# Substitutions in a minibinder against a lipocalin-like domain

The binder covers a surface built mostly from β-strands and their connecting loops, where aromatic side chains lie among charged and polar ones. The target is a lipocalin-like domain-containing protein from Gammaproteobacteria, and the binder is a helical, 70-residue miniprotein.

Target sequence: MKCPMLVCLAFLAGSVSANAKSDFSEEDFARLGFLQGQWQGTGPDGALFYEQYAFEGTHRLVSSRYADANFDEVTDRSVVELAAGSITSSWDVYRWQASEVVDGKACFDPVAAPSRFCWERIDTRTVHVTQQWDGEDGQPQSHVVVLQRLD

Starting binder: MAEKLGLTPEQRKDLEHLLEIVMRRYAERKGLDPDAEFSREEIREAVRTATQINPRLHFLLEMALEEEEQ

The two are predicted to dock like this:
Amino acid sequence: MKCPMLVCLAFLAGSVSANAKSDFSEEDFARLGFLQGQWQGTGPDGALFYEQYAFEGTHRLVSSRYADANFDEVTDRSVVELAAGSITSSWDVYRWQASEVVDGKACFDPVAAPSRFCWERIDTRTVHVTQQWDGEDGQPQSHVVVLQRLD
Amino acid sequence: MAEKLGLTPEQRKDLEHLLEIVMRRYAERKGLDPDAEFSREEIREAVRTATQINPRLHFLLEMALEEEEQ
Repeated sequence: MKCPMLVCLAFLAGSVSANAKSDFSEEDFARLGFLQGQWQGTGPDGALFYEQYAFEGTHRLVSSRYADANFDEVTDRSVVELAAGSITSSWDVYRWQASEVVDGKACFDPVAAPSRFCWERIDTRTVHVTQQWDGEDGQPQSHVVVLQRLD
Repeated sequence: MAEKLGLTPEQRKDLEHLLEIVMRRYAERKGLDPDAEFSREEIREAVRTATQINPRLHFLLEMALEEEEQ
């Protein structure tokens, strides 16, 4: 019986085209450079938080939370990574995959998270973090967190 | 004047899990029993001061808690 090998080859050929693949390069990943530095964010109640973004090589961007504006004690970390043409954001059990990375803007779709988000440079000292979701009625909704550069 | 978020059941489950993470970290920070029942005010304080949470998730959780109080 020689049919099984041809059938297996046909299945393998079909699987290559089934998944959309992001072809992000190291050059694309480097476009996240507008995030580098120390930032102050403001929550809905006016509560302040402090975040630093730093590259670790050419394939990782680490987001570190700090207790205060002295940037002395890291209280949490999340990671953006380039691997196999995909750019992913990870925190605890939550995962996102980049859908757009251009100069001054990066957007991430949820893989295992309740919302998508984007970073968008507004000016040299201001980044917006936009959270977006589609609710039960299918209408897009969003909320913006503002980051102000401290350094 | 909180607007309806329109969260799906699956999105609510994701946020409930996030709240569990927040409250366990709050309990650790305060030296409290992580399995205790927390008052509504303690939950709000925990979420407001959660310096250990990714801000891309944090504020959606805060808005969802405000919606449920309606």

All structures and effects on binding are computed, reflecting how a structure prediction model judges the interface, and none is measured. Each mutant is made from, and compared with, the incumbent, the best design so far. Substitutions always refer to the binder.

## 1. Thr8→His, Leu18→Trp, Gln52→Arg, Arg56→Ile

This mutant is expected to hurt binding severely. In the incumbent, Arg56 of helix 3 forms a salt bridge with target Glu51, while Leu18 of helix 1 rests against target Trp91 and Tyr94. The mutant cannot be placed reliably, so no single substitution can be blamed.

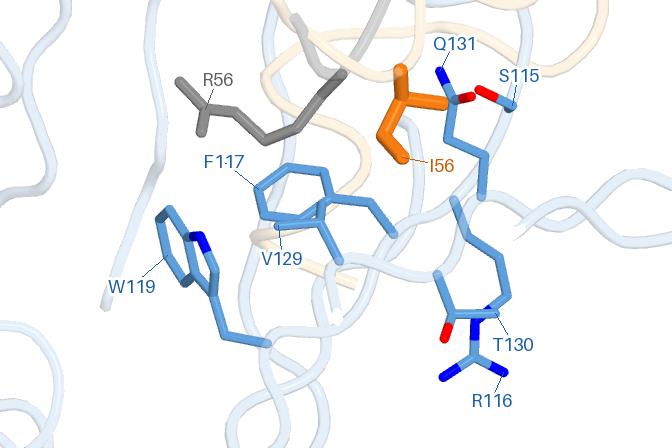
Arg56→Ile overlaid on the earlier pose near target Phe117, Val129 and Gln131, with the old side chain gray, the new one orange and target residues blue. Only one of the repeated predictions is pictured each time, with dashes for its possible hydrogen bonds; the discussion ignores those that don't recur across predictions.

## 2. Asp14→Ala, Gln52→Leu

No appreciable change in binding is predicted. Ala14 keeps the backbone hydrogen bond to target Tyr94 and the contact with Pro114, so the acidic group seems dispensable. In helix 2, Leu52 only grazes target Thr75, where glutamine packed. The incumbent stays.

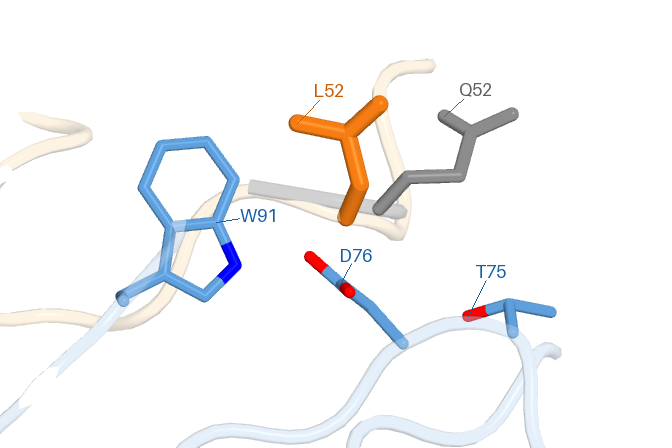
Gln52→Leu beside target Thr75, Asp76 and Trp91.

## 3. Thr8→Leu, Asn54→Thr, Leu57→Arg, Glu66→Lys

Together these are expected to hurt badly, and no dependable pose emerges. The incumbent's Leu57 nestles among target Trp91, Tyr94, Trp96 and Pro114, with Asn54 also against Trp91. Burying a charge among those rings is a plausible cause, though it is not tested alone.

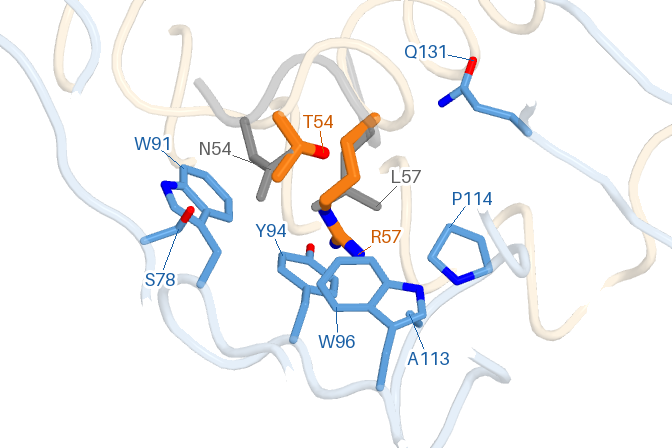
Leu57→Arg and Asn54→Thr overlaid on the earlier pose near target Trp91, Tyr94 and Pro114.

## 4. Thr8→His, Gln11→His, Pro55→Gly, Arg56→Asp

Predicted binding suffers heavily, leaving the placement uncertain. Glycine removes the proline ring that lay against target Phe49, Glu51 and Arg65, and Asp56 would bring a negative charge toward that same glutamate. Either could matter, as could replacing Gln11, which hydrogen-bonds to the target backbone.

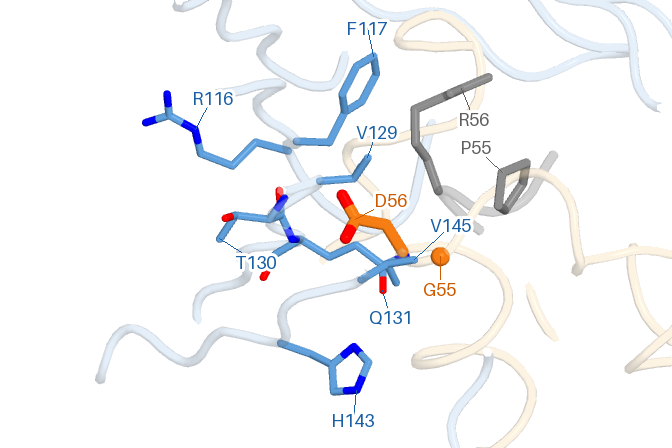
Arg56→Asp and Pro55→Gly overlaid on the earlier pose near target Phe117, Val129 and Gln131.

## 5. His17→Met, Thr51→Tyr

The pair is expected to neither help nor hurt, and is not kept. Met17 settles against target Val93 and Tyr94. Tyr51 trades a backbone hydrogen bond to target Thr75 for packing with Gly43, Pro44 and Phe49. Binder Phe59 meanwhile loses target Gly43 and Pro44, so gains and losses may cancel.

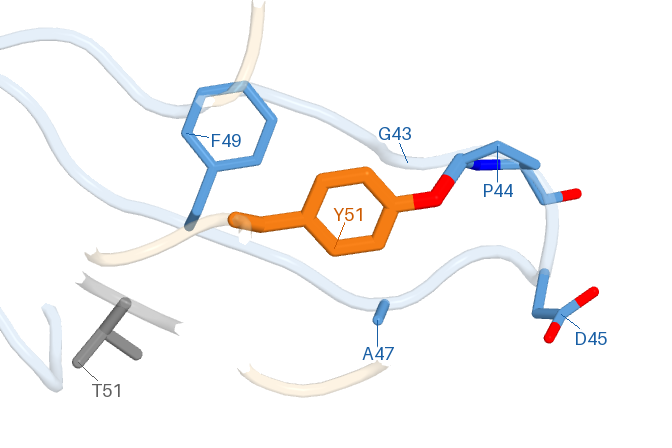
Thr51→Tyr, with the old binder overlaid on the new pose, near target Gly43, Pro44 and Phe49.

## 6. Leu5→Tyr, Thr8→Leu, Arg56→Leu, Leu60→Phe

Computed binding stays about level, and the incumbent remains. The pose shifts, and Tyr5 gives up leucine's contact with target Trp133, while Phe60 still meets Pro114 and Trp133. Leu56 forfeits the salt bridge but keeps target Phe117, Val129 and the backbone bond to Gln131. A positive charge appears unnecessary here.

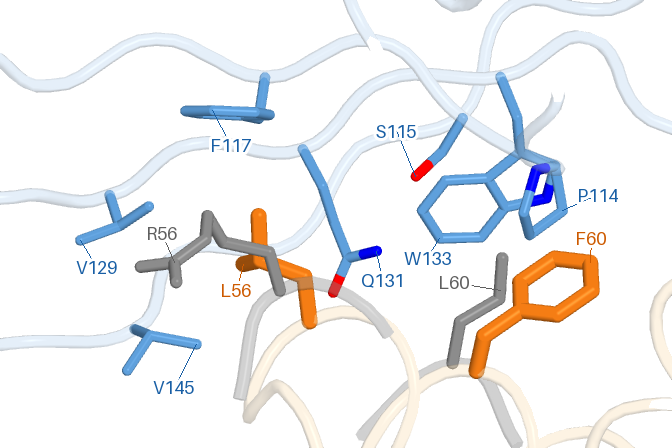
Arg56→Leu and Leu60→Phe near target Pro114, Phe117, Val129 and Trp133.

## 7. Leu18→Arg, Pro55→Met

A large loss of binding is expected, with no trustworthy pose. Arg18 puts a charge where leucine met target Trp91 and Tyr94. Met55 replaces a compact, rigid ring at the start of helix 3 with a flexible chain. Both are plausible culprits.

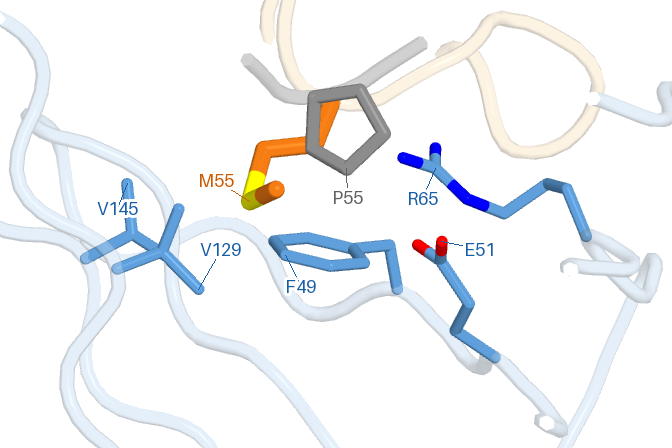
Pro55→Met near target Phe49, Glu51 and Arg65.

## 8. Gln11→Asn, Asn54→Arg

These substitutions are expected to hurt, and the binder's position becomes uncertain. The shorter Asn11 may not reach the backbone of target Pro114 and Asp134. Arginine may be too bulky for the loop position where Asn54 touches target Trp91.

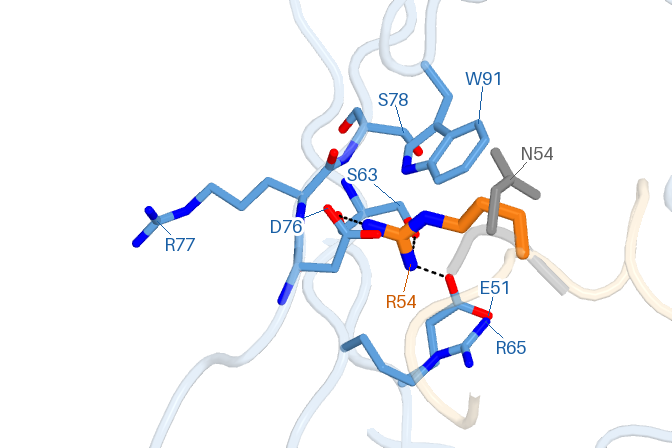
Asn54→Arg near target Arg65, Asp76 and Trp91.

## 9. Asp14→Tyr, Glu62→Tyr

This pair is expected to help greatly and becomes the incumbent. Tyr14 retains the backbone bond and spreads its ring across target Tyr94, Ala112, Ala113 and Pro114. Tyr62 removes a negative charge close to target Asp45 and lies against Pro44. Added packing and relieved repulsion probably both contribute, but their shares are unknown.

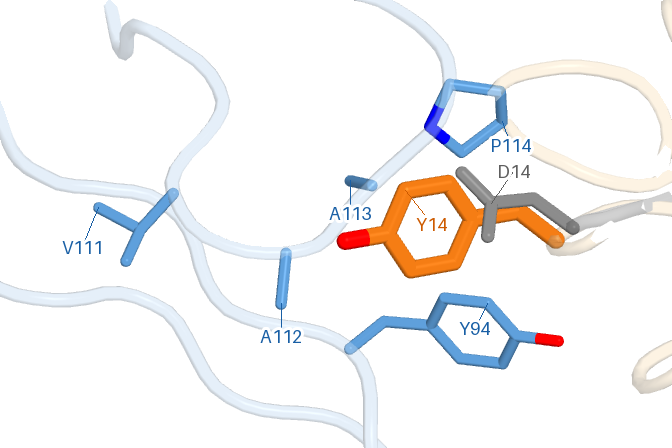
Asp14→Tyr beside target Tyr94, Ala112, Ala113 and Pro114.

## 10. Gln52→Met, Leu60→Phe

The prediction is that this mutant hurts binding. Met52 merely skims the target, as glutamine now does. Phe60 keeps target Pro114 and Trp133 and adds Ser115. The contacts do not explain the decline.

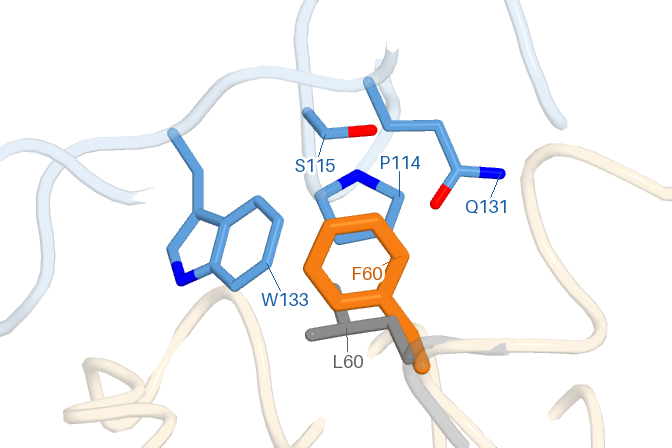
Leu60→Phe among target Pro114, Ser115, Gln131 and Trp133.

## 11. Arg56→Tyr, Leu60→Phe

Binding is predicted to be essentially unchanged, so neither is kept. In this incumbent, Arg56 lacks its salt bridge and lies near the like-charged target Arg65. Tyr56 hydrogen-bonds to target Glu51 and packs with Phe49, Val129 and Val145, while Phe60 again adds Ser115. Any benefit from tyrosine may be offset by the accompanying substitution.

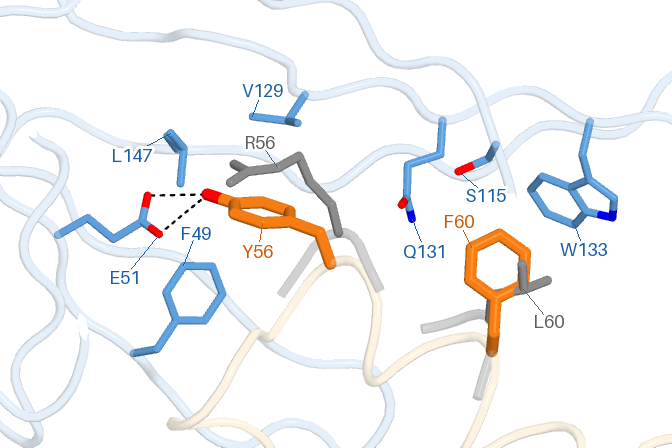
Arg56→Tyr and Leu60→Phe near target Phe49, Glu51, Val129 and Trp133.

## 12. Leu7→Ile, Tyr14→Phe, Leu15→Tyr, Leu18→Gln

This set is expected to hurt sharply, and the model finds no convincing arrangement. Gln18 puts a polar amide against target Trp91 and Tyr94, Tyr15 adds bulk near Pro114, and Phe14 drops a hydroxyl. Their effects cannot be separated.

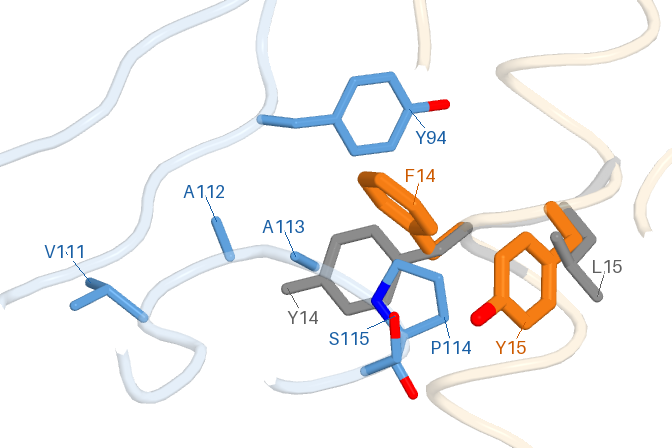
Tyr14→Phe and Leu15→Tyr overlaid on the earlier pose near target Tyr94, Ala112 and Pro114.

## 13. Leu18→Phe, Arg48→Glu, Thr51→Tyr, Arg56→Tyr

The combination is expected to help, and all of it carries forward. Tyr56 again replaces arginine's unfavorable charge pairing with a hydrogen bond to target Glu51 and nonpolar packing. Tyr51 covers target Ala47 and Phe49, which threonine scarcely reached, and Phe18 stays against Trp91. Glu48 loses a salt bridge with target Asp45, so the aromatic additions seem the likelier source of the gain.

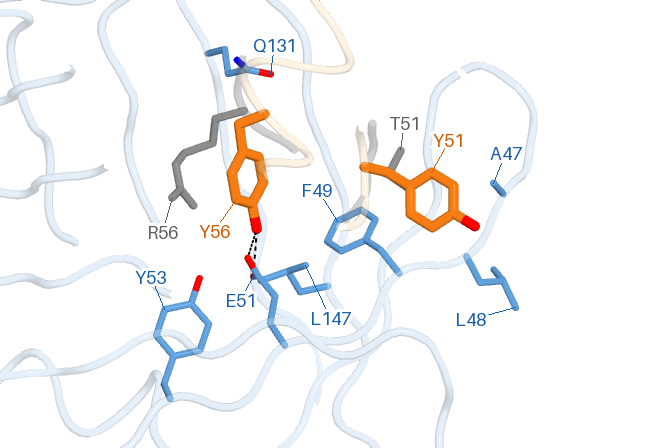
Arg56→Tyr and Thr51→Tyr near target Ala47, Phe49, Glu51 and Gln131.

## 14. Pro55→Arg, Tyr62→Phe

Here the expected harm is large, and no reliable pose remains. Pro55 sat against target Phe49 and Arg65, where arginine could bring crowding and repulsion. That seems more disruptive than losing the Tyr62 hydroxyl near target Pro44 and Asp45, though neither is isolated.

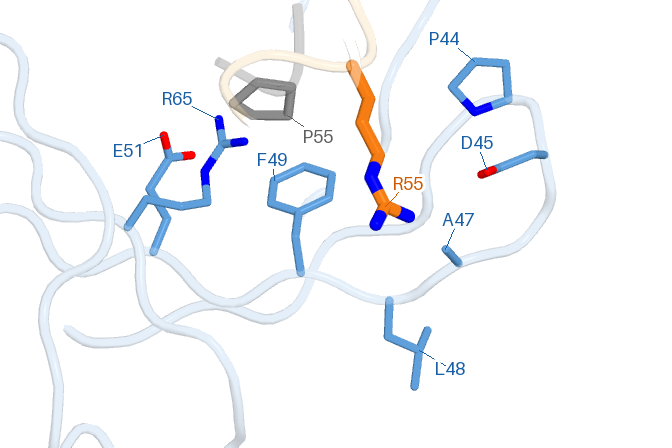
Pro55→Arg near target Phe49, Glu51 and Arg65.

## 15. Leu5→Ala, Gln11→Arg

These are expected to help, giving a new incumbent. Arg11 exchanges a hydrogen bond to the backbone of target Asp134 for one to Pro114, and its long side chain also lies against Trp133. Ala5 bonds backbone to backbone with target Glu136, replacing a bond to Gln141. Binder Phe59 gains target Thr42, Gly43 and Val145, suggesting a snugger fit overall.

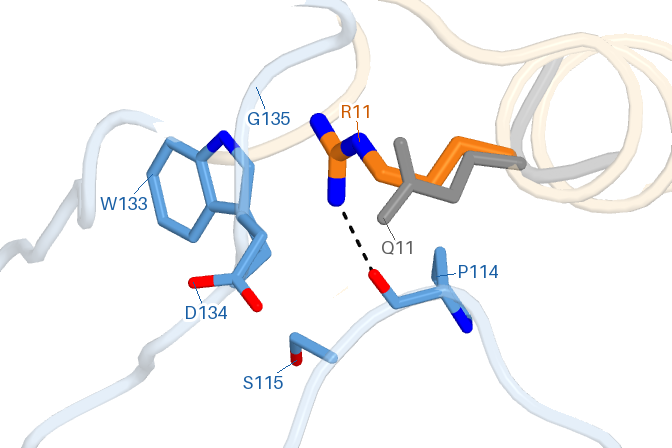
Gln11→Arg beside target Pro114, Trp133 and Asp134.

## 16. Arg25→Thr, Leu57→Gln

This mutant is expected to hurt considerably and cannot be positioned with confidence. Thr25 cannot form arginine's salt bridge with target Asp76, and Gln57 brings polarity to the patch of Trp91, Tyr94 and Pro114. Either loss could be responsible.

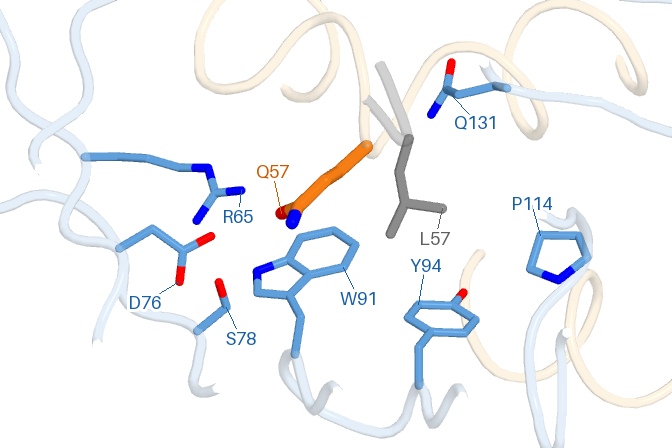
Leu57→Gln near target Trp91, Tyr94 and Pro114.

## The final design

Mutant 15 is the best overall, with a confidently modelled interface and predicted binding far better than the start's. It carries Leu5→Ala, Gln11→Arg, Asp14→Tyr, Leu18→Phe, Arg48→Glu, Thr51→Tyr, Arg56→Tyr and Glu62→Tyr.

Final binder: MAEKAGLTPERRKYLEHFLEIVMRRYAERKGLDPDAEFSREEIREAVETAYQINPYLHFLLYMALEEEEQ

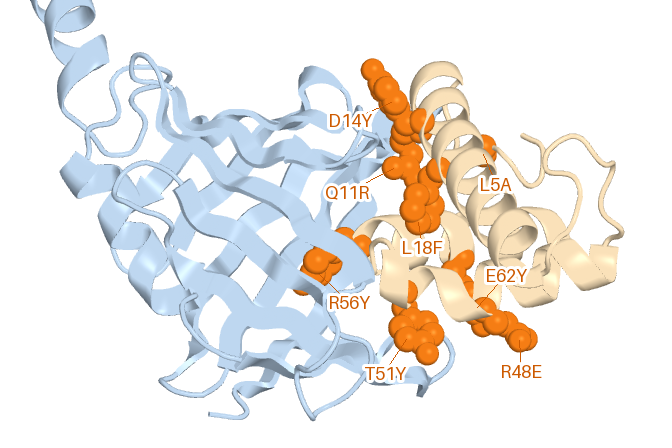
The whole final complex, with the target pale blue, the binder pale orange and side chains that differ from the start as orange spheres.

## What the predictions favor

The predictions favor nonpolar cover for target Trp91, Tyr94 and Pro114: leucine at binder position 57, leucine or phenylalanine at 18, and tyrosine at 14. Around target Phe49, they favor a compact Pro55 flanked by Tyr51 and Tyr56, the latter also bonding to target Glu51. Binder Phe59 and Tyr62 cover target Pro44, while Leu60 and Met63 meet Trp133. The favored polar partners are Arg11 for the backbone of target Pro114 and Arg25 for target Asp76.

The predictions argue against polar or charged side chains at binder positions 18 and 57, replacing Pro55 or Asn54, and acidic residues at 56 or 62. Enlarging Leu60 brings no evident benefit. Because every mutant combines substitutions, each of these preferences remains an inference.